The target was an ArsR family transcriptional regulator from Pseudomonadota.

Target sequence (residues written without a prefix): MKNIENLYKSASKAETKLKSLANSNRLMLLCLLQDAPKDVSSLVTASGLSQSVVSQHLAKLKEADVVTADKEGKSIIYKITDPVTLSILSSLYLAYCYPN

Starting antibody Fv (heavy chain H: and light chain L:, each numbered sequentially): VH: EVKLEESGGGLVQPGGSMKLSCVASGFTSKPRNMNWVRQSPEKGLDWVAEILTFAVLTVTHYAESVKGRFTISRDDSKNSVYLQMNNLRPEDTGIYYCTPRKYYFEYWGQGTLVTVSA VL: DVVMTQTPLSLPVSLGDQASISCRSSQSLLNKQGDTILHWFLQKPGQSPKLLIYKVSNRASGVPERFSGSGSGTDFTLKISRVEAEDLGVYFCSQAAQIPFTFGGGTKLEIK

Structure prediction before any mutation:
Amino acid sequence: MKNIENLYKSASKAETKLKSLANSNRLMLLCLLQDAPKDVSSLVTASGLSQSVVSQHLAKLKEADVVTADKEGKSIIYKITDPVTLSILSSLYLAYCYPN
Amino acid sequence: EVKLEESGGGLVQPGGSMKLSCVASGFTSKPRNMNWVRQSPEKGLDWVAEILTFAVLTVTHYAESVKGRFTISRDDSKNSVYLQMNNLRPEDTGIYYCTPRKYYFEYWGQGTLVTVSA
Amino acid sequence: DVVMTQTPLSLPVSLGDQASISCRSSQSLLNKQGDTILHWFLQKPGQSPKLLIYKVSNRASGVPERFSGSGSGTDFTLKISRVEAEDLGVYFCSQAAQIPFTFGGGTKLEIK
Repeated sequence: MKNIENLYKSASKAETKLKSLANSNRLMLLCLLQDAPKDVSSLVTASGLSQSVVSQHLAKLKEADVVTADKEGKSIIYKITDPVTLSILSSLYLAYCYPN
Repeated sequence: EVKLEESGGGLVQPGGSMKLSCVASGFTSKPRNMNWVRQSPEKGLDWVAEILTFAVLTVTHYAESVKGRFTISRDDSKNSVYLQMNNLRPEDTGIYYCTPRKYYFEYWGQGTLVTVSA
Repeated sequence: DVVMTQTPLSLPVSLGDQASISCRSSQSLLNKQGDTILHWFLQKPGQSPKLLIYKVSNRASGVPERFSGSGSGTDFTLKISRVEAEDLGVYFCSQAAQIPFTFGGGTKLEIK
């Protein structure tokens, strides 16, 4: 009983993490952030998404502890800080993008 | 602005070893795929090895002709890529270029000449 | 392995002529995204290769409009509408759709 209950608790945490990543725009922004930390304007330029869409997705990723936002000068710089997210991105990249 | 500088080439006897280095600068984002491509009159352009890094992933691939003898590695803190070449053969002679790849080998350095001759 | 075959090996032209270079692959060059990963490079004497055309028909930055790429399946063509002296050198096609990445044998463009 306790082993099954602990499995469901872990599965619920995993579900929450996976749901935070389950969006094509958020996955694209994460790939761009994996290449280098970036501010919103850089992500807008690189993604072609509107600033409001980029900001909304970054807020969701920050709330899910996938990214951190740090002030550097006048800019707010986002970077991926979640090792689980990096592992998932690596698997998806290998499956769908590599070798190109 | 983008610069790739290969070094470490020279004359070496068959069976010898040599390590090539490449310093990459001027990129706004770290290249995921770094490659060595060589060129000789006999073989033309000849892909040698690739190292991919992405998130936690590191993957290496080698041309069959160099597998087991060459090792590609990178040190992102130094913006550098390396090619350790062991048990060198005369057919390994050529100009070795370091080049990043996305879809294509867009940026090429000047190359470093490797000559394997008795 | 994907074999890339270029013709001709040598292409003598007069300035102002149109030039056409063929590249054939032994296999499809489609990647997982449905793009055709066929590229063209120019190597001028004493220089490193330089990208001209990527993904069949897209000109790289700074490449003049007189260069165009076309093709589908396994047959590809690079055209130069009006050859200029600065276009001299060896042209290579390449594929990066699958490992090992491979190159054509080259076509030397030279003035008569």

All structures and binding outcomes here were estimated by computation, and none has been measured.

The first mutant had arginine in place of H:Phe54, leucine in place of H:Val56, tryptophan in place of H:Arg101 and leucine in place of L:Ile37. By the model, it was far less likely to bind than the starting design. No reliable pose emerged. H:Phe54 had lain against Cys31, Gln34, Leu89, Ser90 and Tyr93, a largely nonpolar patch that may suit a charge poorly, though the other substitutions could share the blame.

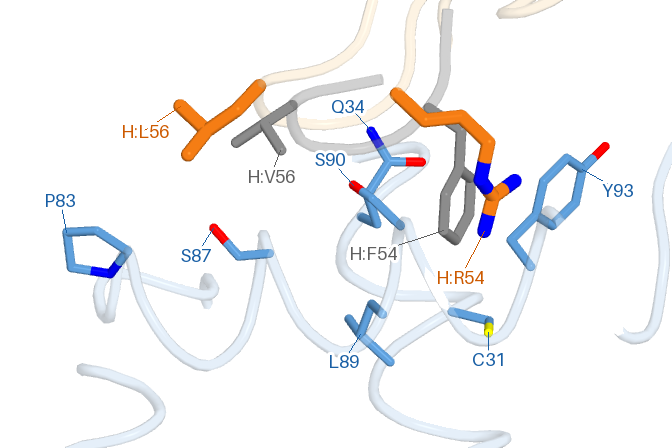
Arginine in place of H:Phe54 and leucine in place of H:Val56, overlaid on the earlier pose near Cys31, Leu89, Ser90 and Tyr93, with old side chains gray, new ones orange and target residues blue. Here and below, any dashes link polar atoms that lie close in one sampled model; the text goes by what most predictions agree on, which may be fewer bonds.

Histidine in place of H:Lys30 was predicted to be neutral, and the starting design stayed. The lysine had only grazed Gln34 and Asp35. The histidine formed a backbone-to-backbone hydrogen bond with Asp35, which brought no evident benefit.

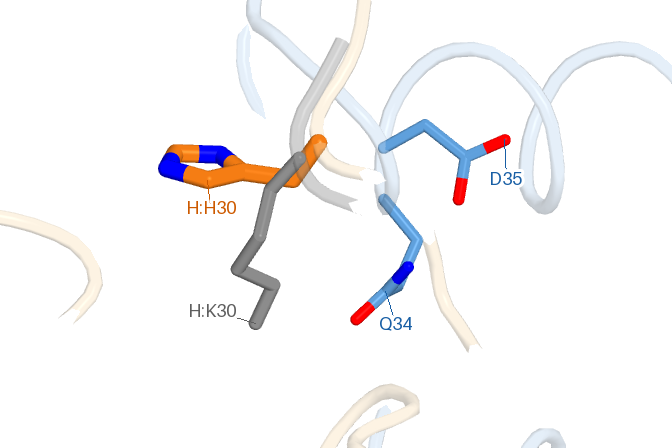
Histidine in place of H:Lys30, beside Gln34 and Asp35.

With phenylalanine in place of H:Tyr103, the ranking hardly moved, so tyrosine was kept. Both rings rested against Asn100, suggesting that the hydroxyl contributed little.

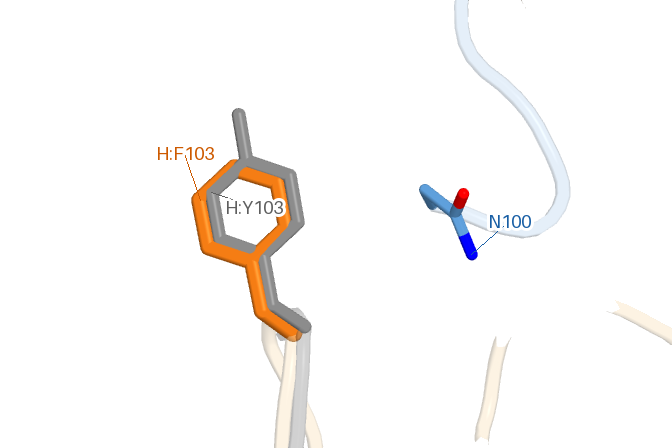
Phenylalanine in place of H:Tyr103, beside Asn100.

The next mutant combined methionine in place of both H:Val56 and H:Leu57, arginine in place of L:Lys32 and lysine in place of L:Phe101. It ranked worse and was dropped. L:Lys32 had hydrogen-bonded to the backbone of Leu94, Ala95 and Tyr98 at the end of a helix, where exposed carbonyls generally welcome a positive group. Arginine kept only the bond to Ala95, and H:Arg101 lost its bond to the Pro99 backbone. H:Met56 added contact with Ser87, H:Met57 traded Ser90 for Tyr93, and L:Lys101 had no lasting target contact. The lost bonds were a plausible cause, but no substitution was isolated.

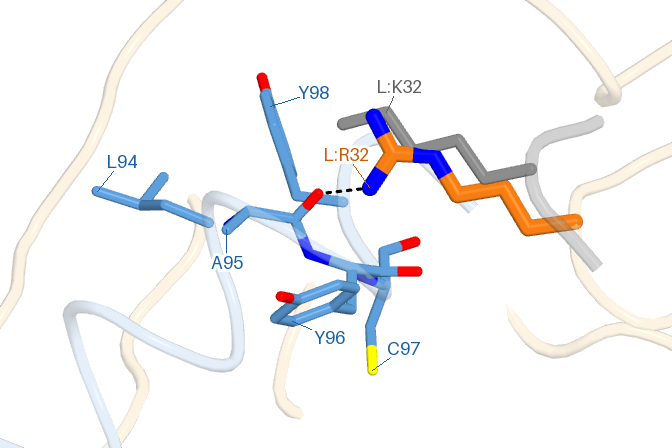
Arginine in place of L:Lys32, near Leu94, Ala95 and Tyr98.

Arginine in place of L:Ile99 was predicted to be tolerated, without displacing the starting design. Isoleucine had packed against Tyr98, whereas arginine only brushed Pro99 and Asn100. The backbone of Tyr98 also lost its bond from L:Lys32, and that of Pro99 its bond from H:Arg101. The contacts did not explain why these losses cost so little.

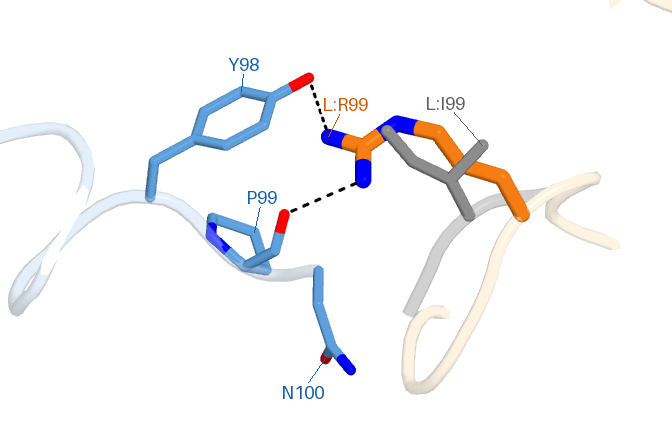
Arginine in place of L:Ile99, near Tyr98, Pro99 and Asn100.

Leucine in place of H:Phe54 was predicted to destabilize the complex and was not kept. The smaller side chain touched Ser90, Tyr93 and Leu94 but no longer reached Cys31, Gln34 or Leu89. Backbone hydrogen bonds from H:54 and H:Val56 to Ser90 disappeared, as did the bond between H:Ser29 and Lys38. Being hydrophobic was apparently insufficient here, and the patch seemed to need a broad ring.

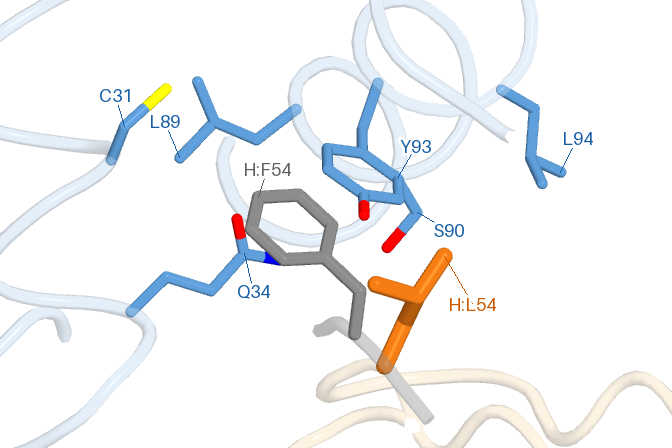
Leucine in place of H:Phe54, among Cys31, Gln34, Leu89, Ser90, Tyr93 and Leu94.

Leucine in place of H:Val56 was then combined with threonine in place of L:Ala96 and valine in place of L:Ala97. This mutant ranked better and became the best design so far. H:Leu56 kept the contact with Leu86 and the backbone bond to Ser90 while extending to Ser87. L:Thr96 added a side-chain hydrogen bond to Asn100 alongside the existing backbone one, and L:Val97 merely skirted Pro99. Nearby, H:Tyr103 gained a backbone bond to Asn100, although H:Phe54 lost its hold on Ser90 and H:His61 its bond to Tyr98. Fuller coverage of the helix and a firmer grip on the target's C-terminal tail may both have helped.

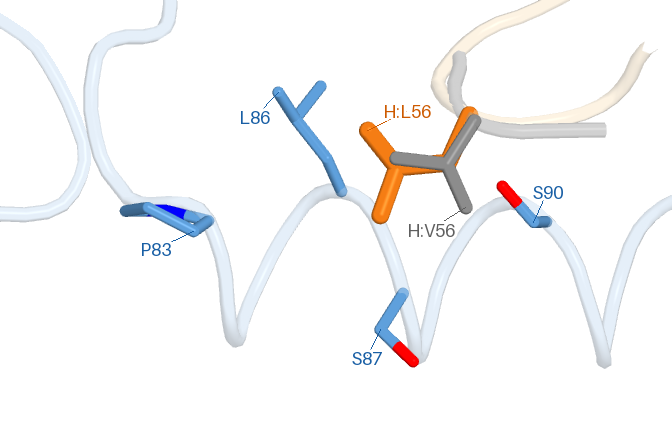
Leucine in place of H:Val56, beside Leu86, Ser87 and Ser90.

Aspartate in place of H:Ser29 was predicted to be advantageous and was carried forward. In the preceding design, serine had made only glancing contact with Asp35, Ala36 and Lys38. Aspartate formed a salt bridge with Lys38 and packed against Asp35. The attraction to the lysine presumably outweighed the repulsion between the neighbouring carboxylates.

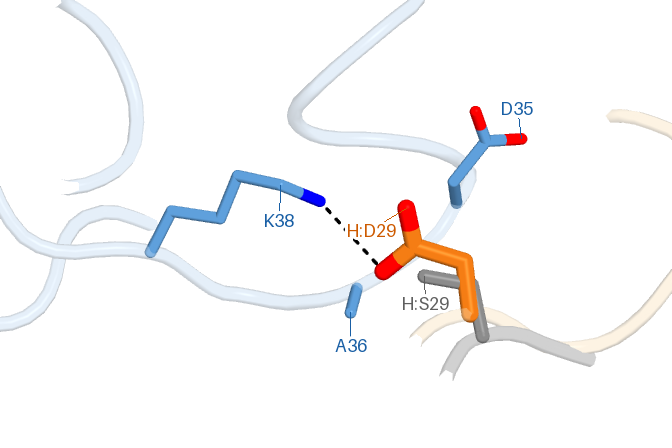
Aspartate in place of H:Ser29, near Asp35, Ala36 and Lys38.

Histidine in place of H:Lys30, tried on this new background, ranked about level with the best design so far and was not adopted. It again formed the backbone bond with Asp35 and now also packed against that residue, while H:Arg101 stopped packing against Pro99. Closer contact with Asp35 at this position seemed to matter little.

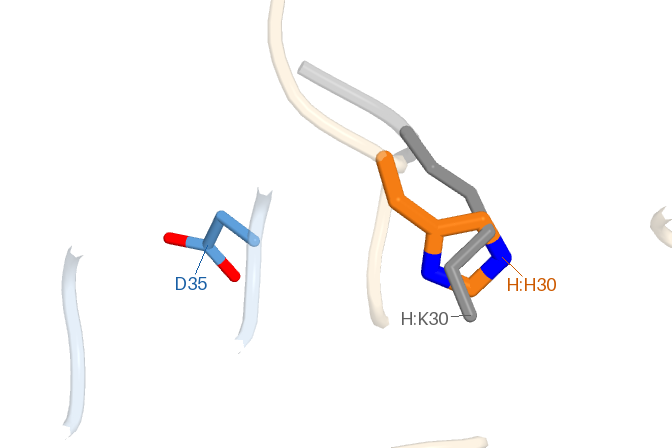
Histidine in place of H:Lys30, beside Asp35.

A mutant with asparagine in place of H:Tyr103 was about as likely to bind, by the model, and tyrosine again stayed. The hydrogen bond to Asn100 came from the binder's backbone and survived the substitution, which probably explained why the ring was dispensable.

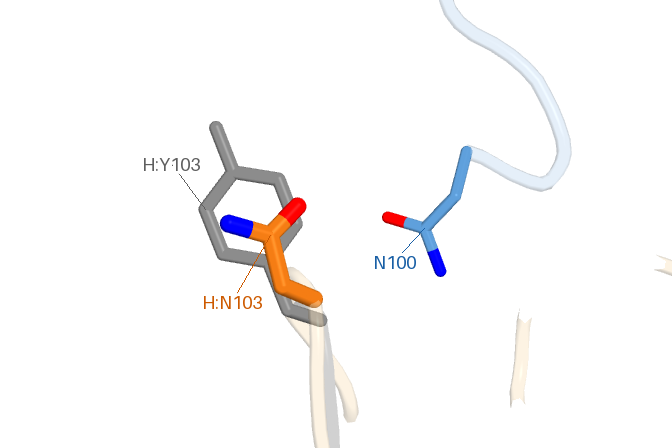
Asparagine in place of H:Tyr103, beside Asn100.

Arginine in place of H:Ala55, serine in place of H:Tyr103, glutamine in place of L:Asn31 and leucine in place of L:Gln98 came together next. The set was predicted to be severely damaging and was discarded. The complex could not be modelled with confidence. H:Ala55 had sat against Gln34, Leu86 and Ser90, where a long, charged side chain might not fit. The other positions had all bordered Pro99 or Asn100, so disruption at the tail was also possible.

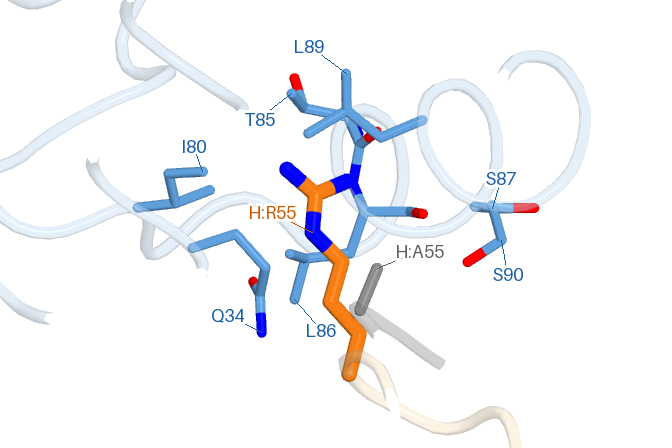
Arginine in place of H:Ala55, overlaid on the earlier pose near Gln34, Leu86 and Ser90.

Serine in place of H:Leu52 left the antibody less likely to bind, by the model, so leucine was retained. Leucine had spanned the rings of Tyr93 and Tyr98, while serine reached only Tyr98. The small polar side chain probably left the aromatic surface of Tyr93 less well covered.

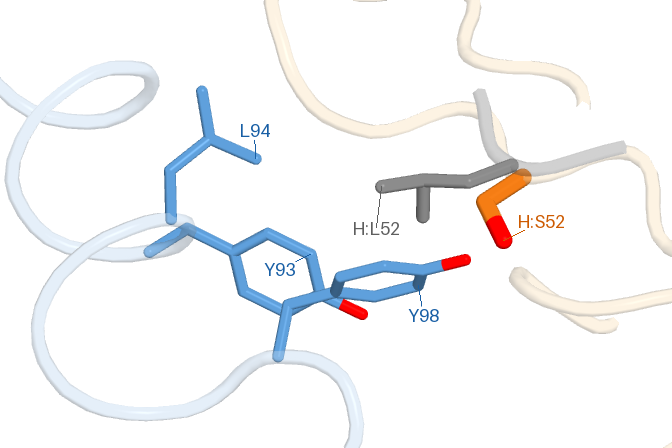
Serine in place of H:Leu52, near Tyr93 and Tyr98.

Another mutant carried histidine in place of H:Lys30, tryptophan in place of H:Phe54, leucine in place of H:Phe105 and tyrosine in place of L:Ile99. The combination was predicted to stabilize the complex, making this the best design so far. H:Trp54 preserved the packing against Cys31, Gln34, Leu89 and Tyr93 and added a hydrogen bond to Asp35, which an indole can donate and a phenyl ring cannot. L:Tyr99 hydrogen-bonded to Tyr98 and packed against both it and Pro99. H:Leu57 picked up Tyr93, while H:Glu50 and H:His61 lost contacts with Tyr98, and H:Ala55 with Leu86.

H:His30 made its familiar backbone bond but had been neutral alone, and H:Leu105 had no persistent contact with the target. The new aromatic residues were therefore the likeliest contributors, although neither was tested separately.

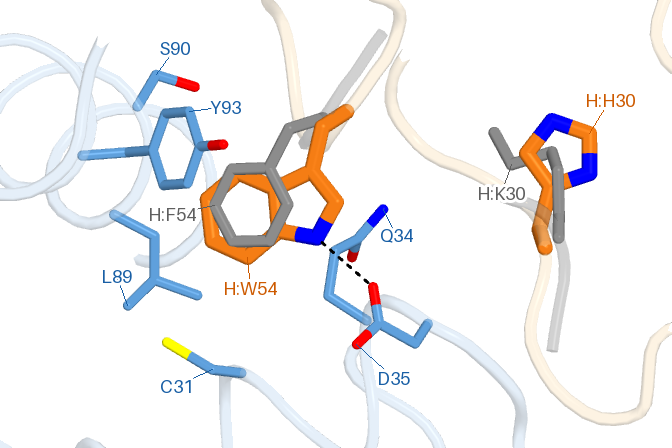
Tryptophan in place of H:Phe54 and histidine in place of H:Lys30, near Cys31, Gln34, Asp35, Leu89 and Tyr93.

Tyrosine in place of H:Asp29, leucine in place of H:Trp54, phenylalanine in place of H:Leu57 and threonine in place of L:Lys32 together ranked far worse, and none was kept. No dependable pose was obtained. The substitutions removed the acid that paired with Lys38, the ring that covered Cys31 and Leu89, and the amine that bonded to the backbone of Ala95 and Tyr98. They also added bulk beside Ser90, Tyr93 and Leu94. Leucine at H:54 had already been unfavorable alone, but its share here was unknown.

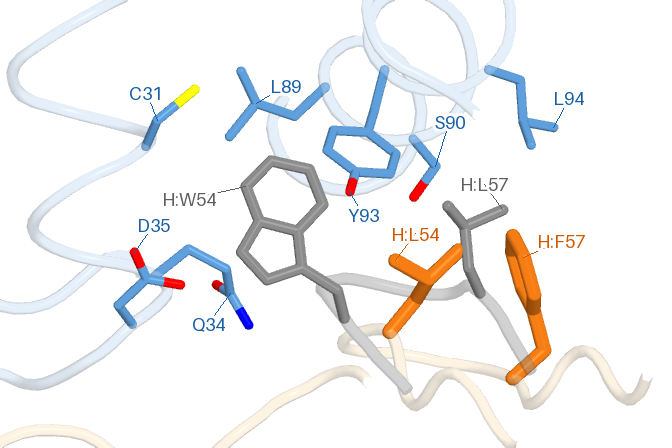
Leucine in place of H:Trp54 and phenylalanine in place of H:Leu57, overlaid on the earlier pose near Cys31, Leu89, Tyr93 and Leu94.

Asparagine in place of H:Arg101 made no appreciable difference to the ranking, so arginine remained. A hydrogen bond to Asn100 replaced the one to the Pro99 backbone. L:Lys32 gained a bond to the Leu94 backbone and packing against Tyr96, while L:Tyr99 lost its bond to Tyr98. The tail appeared to accept alternative polar partners.

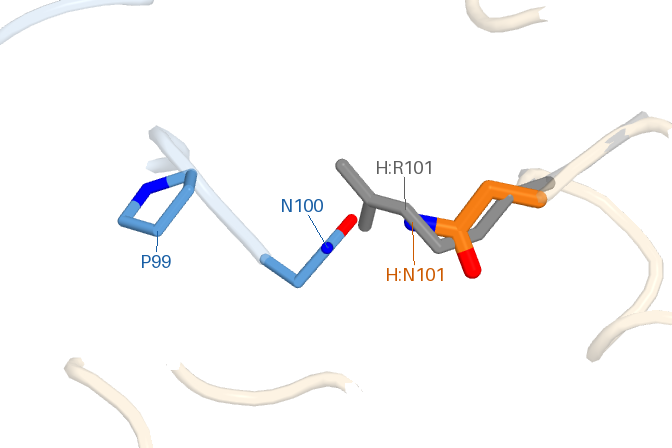
Asparagine in place of H:Arg101, beside Pro99 and Asn100.

Asparagine in place of H:Arg101 was tried again, with isoleucine in place of H:Leu57 and valine in place of L:Gln33. These were predicted to be tolerated, leaving the best design so far unchanged. The asparagine was accompanied by the same shifts as before, and isoleucine matched leucine's contacts with Ser90, Tyr93 and Leu94. Valine gave up the glutamine's hydrogen bond to the Tyr96 backbone, suggesting that this bond was not essential.

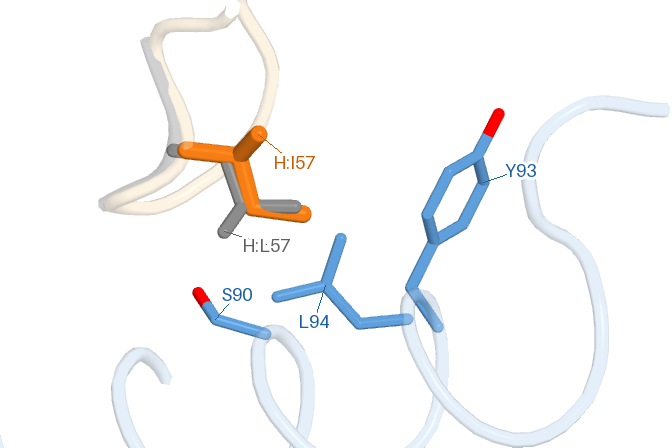
Isoleucine in place of H:Leu57, against Ser90, Tyr93 and Leu94.

A mutant with arginine in place of H:Thr28, valine in place of H:Leu56 and isoleucine in place of H:Leu57 ranked worse and was set aside. H:Arg28, like the threonine, scarcely met Ala36, and H:Ile57 kept the leucine's contacts. H:Val56 no longer reached Ser87, and L:Tyr99 lost its bond to Tyr98, though H:Ala55 regained Leu86. Since isoleucine and the loss of that bond had been tolerated before, the shorter side chain at H:56 was a reasonable but unproven suspect.

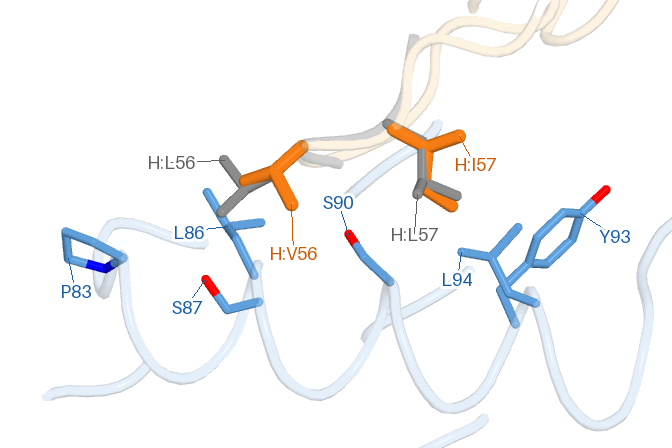
Valine in place of H:Leu56 and isoleucine in place of H:Leu57, along Leu86, Ser87, Ser90, Tyr93 and Leu94.

The best design overall carried H:Asp29, H:His30, H:Trp54, H:Leu56, H:Leu105, L:Thr96, L:Val97 and L:Tyr99. It ranked far better than the starting design, and its interface was predicted with confidence.

Final sequence: VH: EVKLEESGGGLVQPGGSMKLSCVASGFTDHPRNMNWVRQSPEKGLDWVAEILTWALLTVTHYAESVKGRFTISRDDSKNSVYLQMNNLRPEDTGIYYCTPRKYYLEYWGQGTLVTVSA VL: DVVMTQTPLSLPVSLGDQASISCRSSQSLLNKQGDTILHWFLQKPGQSPKLLIYKVSNRASGVPERFSGSGSGTDFTLKISRVEAEDLGVYFCSQTVQYPFTFGGGTKLEIK

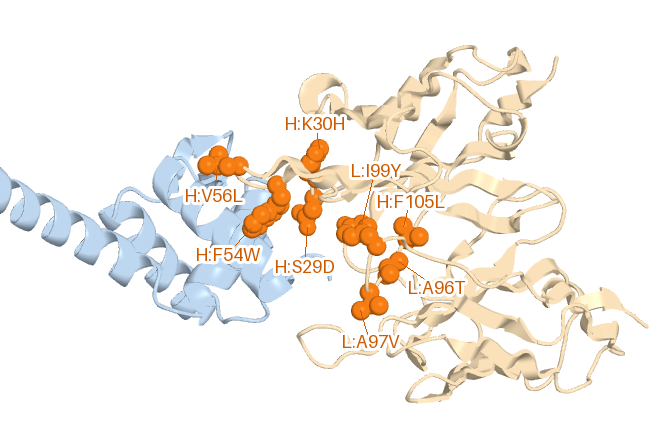
The whole final complex, with the target pale blue, the binder pale orange and side chains that differ from the start as orange spheres.

Against this target, the predictions favored hydrophobic coverage of the helical face by CDR-H2. That meant a large aromatic at H:54 over Cys31, Gln34, Leu89 and Tyr93, and leucine at H:52 across Tyr93 and Tyr98. Leucine or isoleucine suited H:57, and leucine was probably preferable to valine at H:56. Beside this face, the predictions favored aspartate at H:29 to pair with Lys38, while H:Arg32 formed a salt bridge with Asp35 in both the starting and final designs.

The helix end and tail were met mainly by hydrogen-bonding groups: L:Lys32 at the backbone of Ala95 and Tyr98, L:Thr96 at Asn100 and L:Tyr99 at Tyr98, although their individual contributions were not established. H:30, H:101 and H:103 accepted the replacements tried alone. The clearest things to avoid were smaller side chains at H:52 and H:54. Arginine at H:54 or H:55 and replacement of L:Lys32 also accompanied poorer predictions, but only in combination with other substitutions.